Varying an antibody Fv against ribosomal protein eL22

The surface this antibody covered had a loop with an aspartate and a lysine side by side, flanked by aromatic and aliphatic side chains, with an acidic tail nearby. It belonged to the large ribosomal subunit protein eL22 of Schizosaccharomyces pombe. Nothing was measured at the bench: all structures and effects on binding were computed.

The target sequence was: MVKKNTKVSNKYIIDATAAVNDKIFDVAAFEKYLIDRIKVDGKTGNLGSSVVVSREGSSKIAVIAHIDFSGRYLKYLTKKFLKKHSLRDWLRVVSTKKGVYELRYYNVVVGNDEEEQ

The starting antibody was: VH: EVQLVESGGGLVQPGRSLRLSCTASGFTFSKYIMSWVRQAPGKGLEWVAEITIKYLSPHTEYAESVKGRFTISRDDSKSIVYLQMNSLRTEDTALYYCTREGKARNPGGDRLVWFMAVWGKGTTVTVSS VL: DIQMTQSPSSVSASVGDRVTITCRASQSISRALNWYQQKPGKAPKLLIYAASTLQSGVPSRFSGSGSGTDFTLTISSLQPEDFASYFCQQSASSRSTFGGGTKVEME

HC and LC mark the binder's heavy and light chains, each numbered sequentially rather than by an antibody scheme. At the outset, the third HC loop lay against target Asp22, Ile24 and Trp90, while the second reached target Lys23 and His85. Each mutant was built on the best design so far, the template, and compared with it.

The first mutant carried HC Gly109Ile and was predicted to bind more tightly. Neither residue kept a lasting contact with the target, so the interface offered no explanation. Isoleucine allows a backbone less freedom than glycine and may have steadied the third HC loop. This mutant became the template.

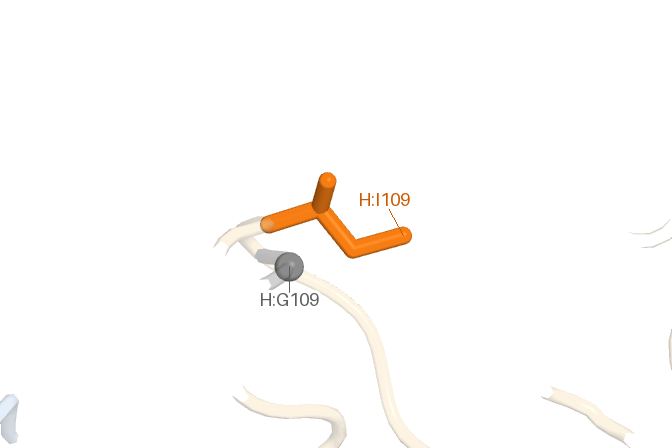
HC Gly109Ile, with the old side chain gray and the new one orange; target residues, blue in close-ups, were too distant to draw here. Each close-up shows one of several predicted models, with close polar atoms joined by dashes; the description keeps to bonds found in a majority of the models.

HC Arg105Tyr and LC Ala32Arg together were predicted to boost binding. The HC tyrosine still rested against target Tyr105, though it lacked the old hydrogen bond to the backbone of target Tyr106. In the first LC loop, where alanine had made no stable contact, arginine formed a salt bridge with target Asp22. Another positive charge beside that carboxylate was a plausible benefit, but neither edit was tested alone. Both were carried forward.

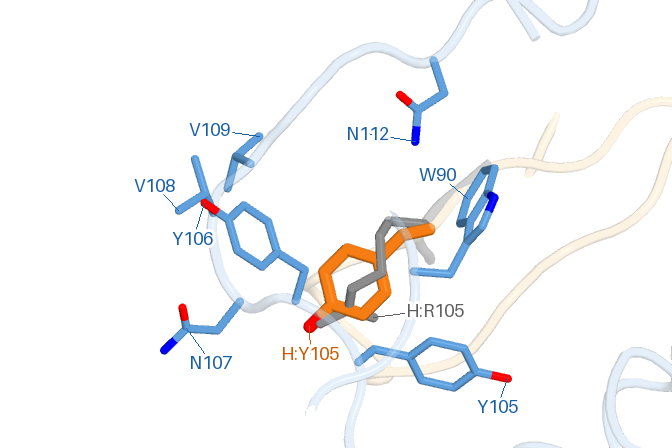
HC Arg105Tyr beside target Trp90, Tyr105, Tyr106 and Asn107.

With HC Ser57His, Arg111Gln and Leu112Lys, the antibody was predicted to bind far more weakly, and the template stayed. No reliable arrangement of the complex emerged. Previously, HC Ser57 had hydrogen-bonded to target Asp26, HC Arg111 had paired with target Asp22, and HC Leu112 had nestled against target Ile24, Trp90 and Tyr105. Removing a salt bridge while placing a charge in a hydrophobic spot could have been costly.

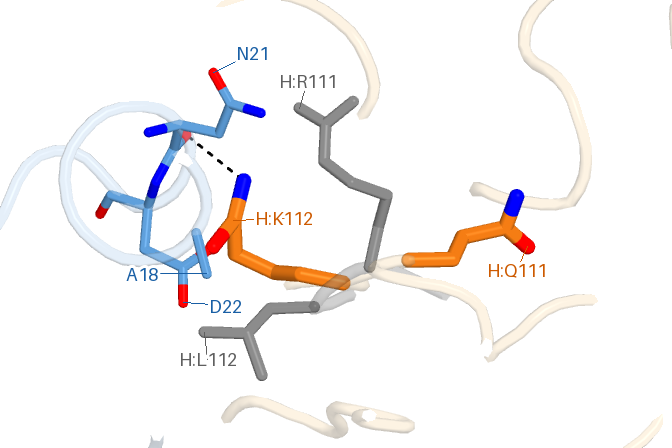
HC Leu112Lys and Arg111Gln near target Ala18, Asn21 and Asp22, with the template overlaid on the mutant.

HC Ser57Asn, Leu112Ile and Trp114His left predicted binding about the same and were not kept. The asparagine lost the hydrogen bond to target Asp26, and both other positions let go of target Ile24. Both kept their hydrogen bonds to target Asp22, however, which perhaps mattered more.

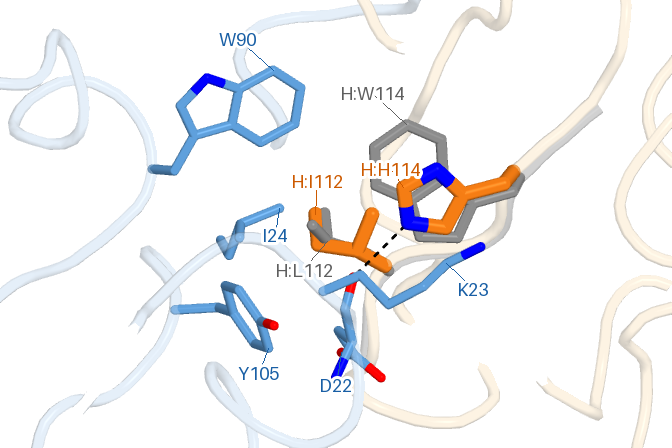
HC Leu112Ile and Trp114His with target Asp22, Lys23, Ile24, Trp90 and Tyr105.

The combination of HC Ile33Phe, Leu112Ile and Ala117Asp was expected to help. In the first HC loop, phenylalanine lay against target Lys23, which isoleucine had only grazed; a flat ring can suit the hydrocarbon stem of a lysine. HC Ile112 gave up target Ile24 but held its other partners, and HC Asp117 lost the alanine's contact with target Glu114. The credit could not be divided, and all three edits entered the template.

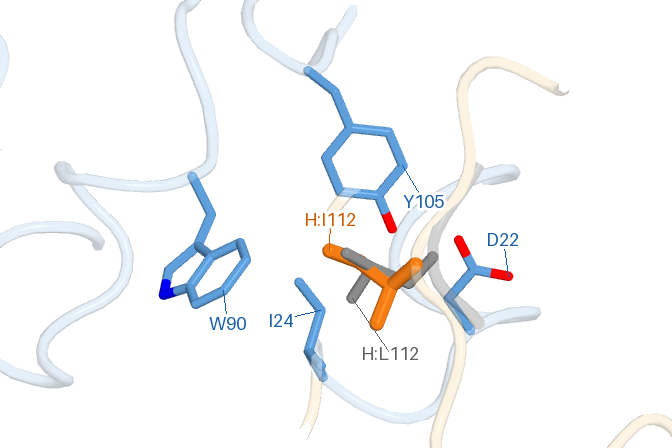
HC Leu112Ile among target Asp22, Ile24, Trp90 and Tyr105.

Next came HC Tyr55Asn, Ala104Glu and Arg111Tyr, which were predicted to diminish binding greatly and were dropped. This mutant could not be placed on the target with confidence. In the template, HC Tyr55 had sat among target Phe25, Asp26, Ala29, Phe81, His85 and Leu87, a largely nonpolar patch that asparagine probably could not fill. The other edits removed a positive partner of target Asp22 and put a charge where alanine had skimmed target Trp90.

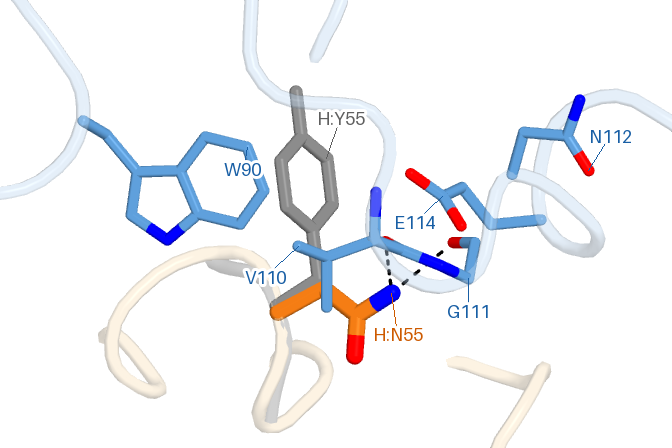
HC Tyr55Asn with target Trp90, Val110, Asn112 and Glu114, the template overlaid on the mutant.

HC Ile112Val with Trp114Arg made little difference to predicted binding, so the template stood. Valine kept the isoleucine's contacts and added target Ile24. Arginine lost the tryptophan's packing against target Lys23 and Ile24 but hydrogen-bonded to the backbone of target Lys23 as well as Asp22. Polar contact may have made up for the missing ring.

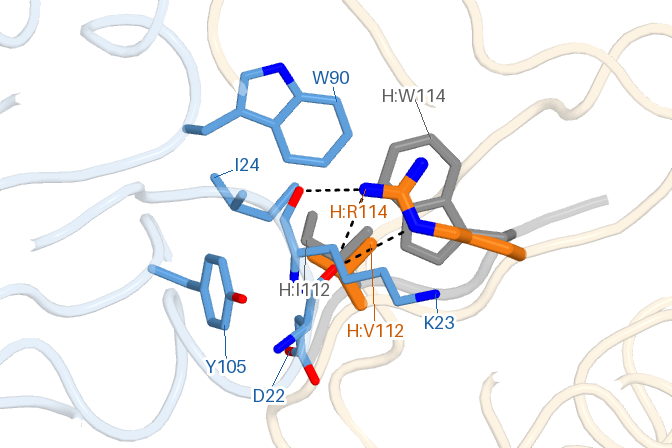
HC Ile112Val and Trp114Arg facing target Asp22, Lys23, Ile24, Trp90 and Tyr105.

A mutant with HC Phe33Ile, Tyr55Phe and Ile112Val was predicted to bind about as well as the template and was set aside. This time HC Ile33 did pack against target Lys23, suggesting that a ring was not required there. HC Phe55 occupied the tyrosine's patch but, lacking a hydroxyl, lost the hydrogen bond to the backbone of target Asp26. Both it and HC Val112 picked up target Ile24.

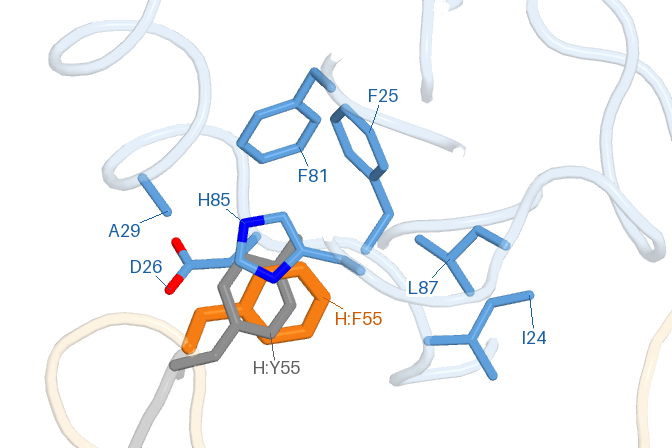
HC Tyr55Phe amid target Ile24, Phe25, Asp26, Phe81 and His85.

Pairing HC Ile112Leu with LC Arg32Tyr was expected to hurt slightly, and neither was retained. Leucine regained target Ile24, while the LC tyrosine merely brushed target Asp22, where arginine had made a salt bridge. Since HC position 112 had accommodated several aliphatic residues, the missing charge seemed the likelier cause.

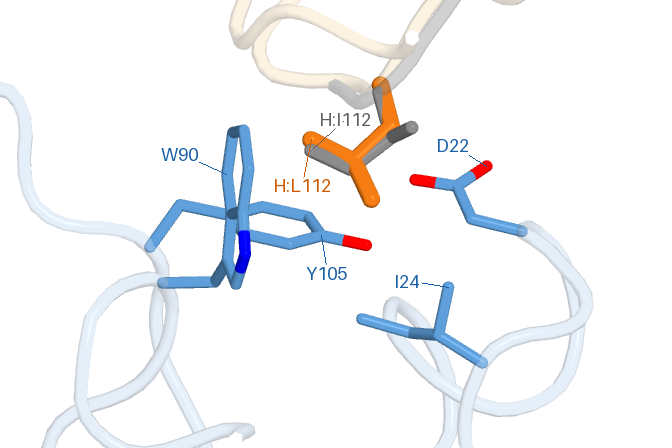
HC Ile112Leu against target Asp22, Ile24, Trp90 and Tyr105.

On its own, HC Ile112Val was predicted to leave binding essentially unchanged. Valine preserved the backbone hydrogen bond to target Asp22 and the packing against target Trp90 and Tyr105, and again reached target Ile24. This hydrophobic site apparently cared little about one carbon more or less. The template kept its isoleucine.

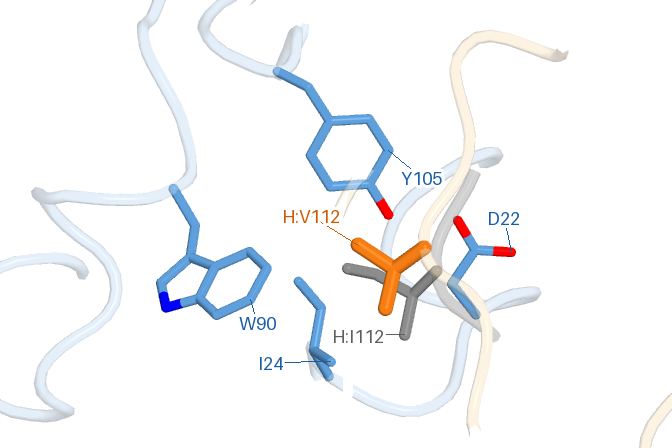
HC Ile112Val beside target Asp22, Ile24, Trp90 and Tyr105.

When HC Tyr55Phe accompanied HC Ile112Val, the mutant was predicted to bind more weakly and was discarded. The valine behaved as before, and the phenylalanine kept the ring's contacts but lost the hydrogen bond to target Asp26. Because valine alone had been neutral, this pointed to the hydroxyl. Yet the same pair had shown no clear cost alongside HC Phe33Ile, a difference the contacts did not settle.

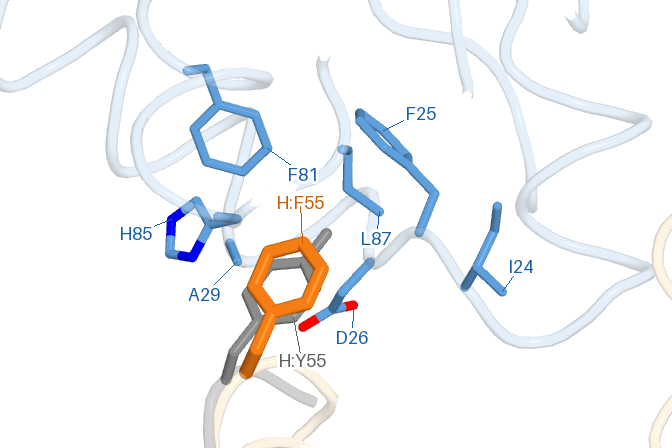
HC Tyr55Phe with target Phe25, Asp26, Ala29, Phe81 and Leu87.

HC Leu56Glu and Tyr105Leu were expected to hurt severely and went no further. The modelled complex was too uncertain to read new contacts from. HC Leu56 had leaned on target Phe25 and Asp26, so a glutamate there might have been repelled by the aspartate. HC Tyr105 had spread across target Trp90, Tyr105, Tyr106 and Asn107, an aromatic surface that leucine might cover poorly. Either edit, or both, could have been responsible.

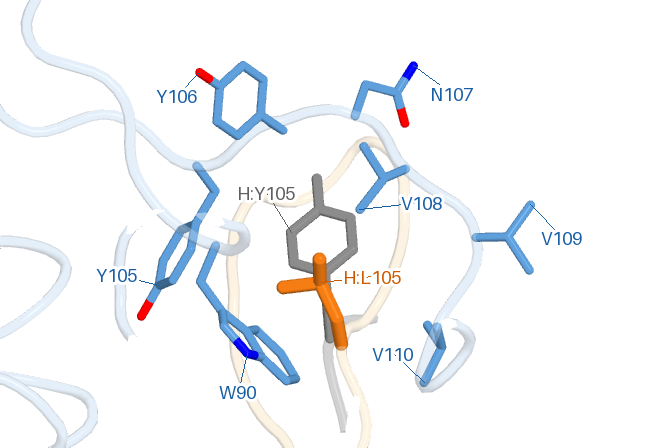
HC Tyr105Leu near target Trp90, Tyr105, Tyr106 and Asn107.

The single edit HC Tyr55Met was predicted to diminish binding. Of the tyrosine's whole patch, methionine touched only target His85, and the hydrogen bond to target Asp26 disappeared. Hydrophobicity alone seemed insufficient, probably because a flexible chain could not match the breadth of a ring. The tyrosine stayed.

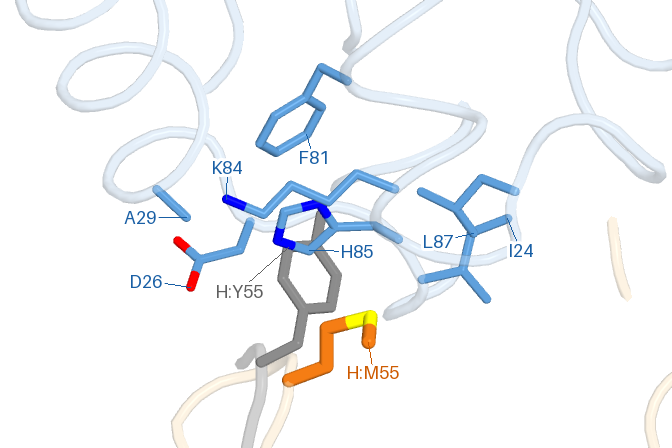
HC Tyr55Met among target Asp26, Ala29, Phe81, His85 and Leu87.

For HC Tyr55Phe and Pro58Tyr with LC Ser91Thr, predicted binding hardly moved, and the template remained. Neither HC position 58 nor LC position 91 engaged the target consistently, before or after. The phenylalanine lost target Ala29 and the hydrogen bond but covered the rest of the patch, again suggesting that the hydroxyl's value depended on the accompanying edits.

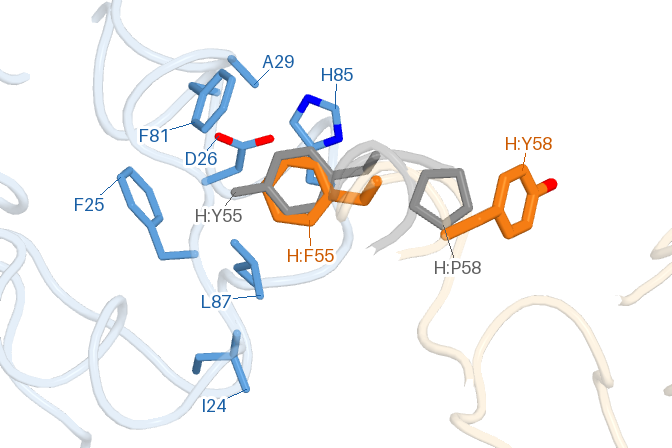
HC Tyr55Phe and Pro58Tyr with target Phe25, Asp26, Ala29, Phe81 and His85.

HC Ser57His alone was predicted to bind slightly more weakly and was not adopted. Histidine made a hydrogen bond to target Asp26, which serine scarcely reached in this template, but neighboring HC Leu56 lost contact with target Phe25. The larger side chain may have disturbed the loop by a little more than its new bond was worth.

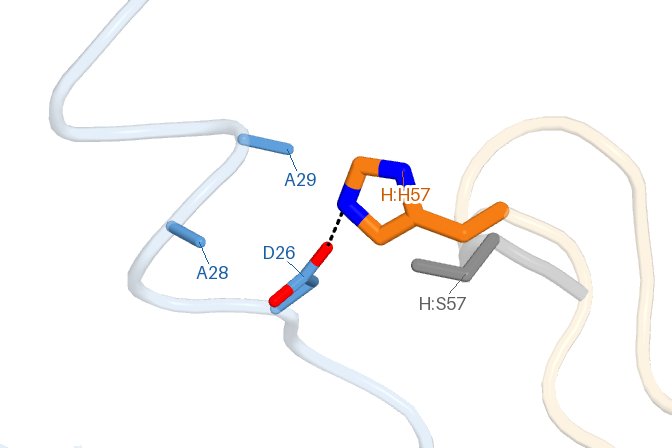
HC Ser57His next to target Asp26, Ala28 and Ala29.

Combining HC Tyr55Phe with LC Arg32Tyr was predicted to diminish binding sharply, leaving the template in place. The phenylalanine held target Phe81, His85 and Leu87 but lost target Phe25, Asp26 and Ala29. The LC salt bridge to target Asp22 vanished too, and HC Trp114 came away from target Lys23. Each edit had appeared in milder mutants, so loosening both sites at once may have compounded the cost.

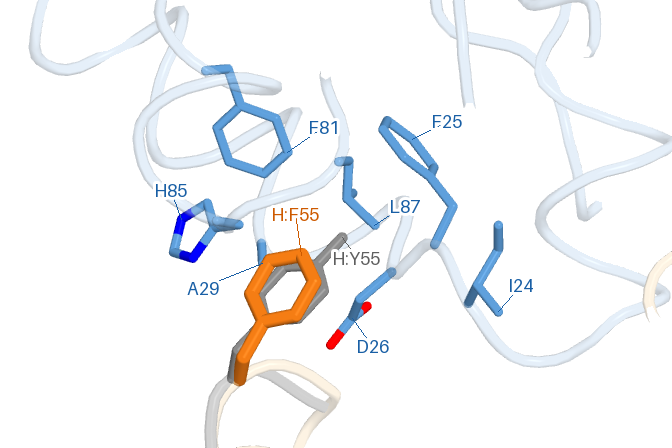
HC Tyr55Phe beside target Phe25, Asp26, Ala29, Phe81, His85 and Leu87.

HC Gly102Ser, Asn106Asp and Trp114Tyr were expected neither to help nor to hurt appreciably, and were left out. Serine gained hydrogen bonds to target Asp113 where glycine had no lasting partner, while HC position 106 stayed out of contact. Tyrosine, like arginine earlier, traded the tryptophan's packing for an added hydrogen bond to the backbone of target Lys23. The new bonds to the acidic tail brought no evident net gain.

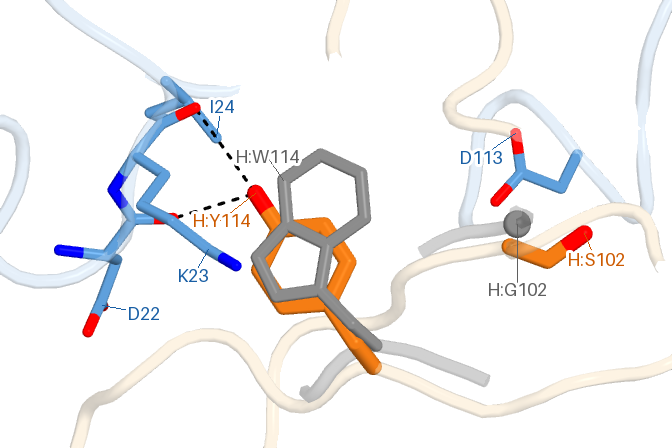
HC Trp114Tyr and Gly102Ser with target Asp22, Lys23, Ile24 and Asp113.

The best design overall therefore carried HC Ile33Phe, Arg105Tyr, Gly109Ile, Leu112Ile and Ala117Asp, together with LC Ala32Arg. It was predicted to bind far more tightly than the starting antibody, through a confidently modelled interface.

Its sequence was: VH: EVQLVESGGGLVQPGRSLRLSCTASGFTFSKYFMSWVRQAPGKGLEWVAEITIKYLSPHTEYAESVKGRFTISRDDSKSIVYLQMNSLRTEDTALYYCTREGKAYNPGIDRIVWFMDVWGKGTTVTVSS VL: DIQMTQSPSSVSASVGDRVTITCRASQSISRRLNWYQQKPGKAPKLLIYAASTLQSGVPSRFSGSGSGTDFTLTISSLQPEDFASYFCQQSASSRSTFGGGTKVEME

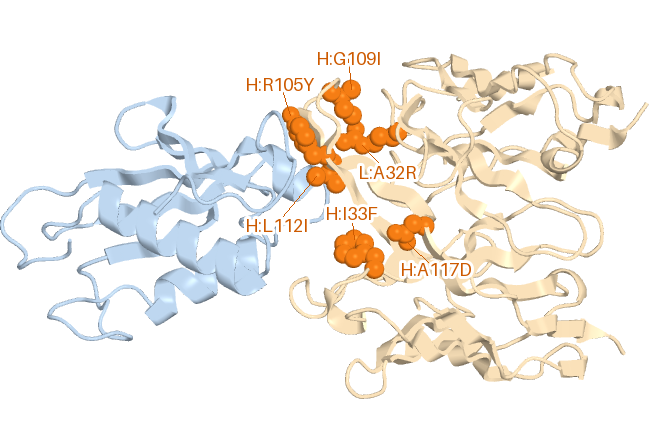
The whole final complex, with the target pale blue, the binder pale orange and side chains that differ from the start as orange spheres.

Taken together, the predictions favored a binder that met target Asp22 with positive charges, from HC Arg111 and LC Arg32, and met target Lys23 with the negative charge of HC Glu50 and a hydrophobic residue at HC position 33. On either side they favored rings: HC Tyr55 in the patch around target Phe25, Phe81 and His85, with HC Leu56 alongside, and HC Tyr105 near target Trp90. HC position 112 accepted leucine, isoleucine or valine, and HC position 114 tolerated several side chains that could hydrogen-bond to the backbone of target Asp22. Away from direct contact, isoleucine was preferred to glycine at HC position 109.

The predictions argued against losing the ring at HC position 55, where even phenylalanine was an unreliable substitute. On the less direct evidence of combined edits, they also disfavored removing the arginines around target Asp22, placing charges at HC positions 56 or 112, and putting leucine at HC position 105. Extra hydrogen bonds to the acidic tail earned no clear predicted reward.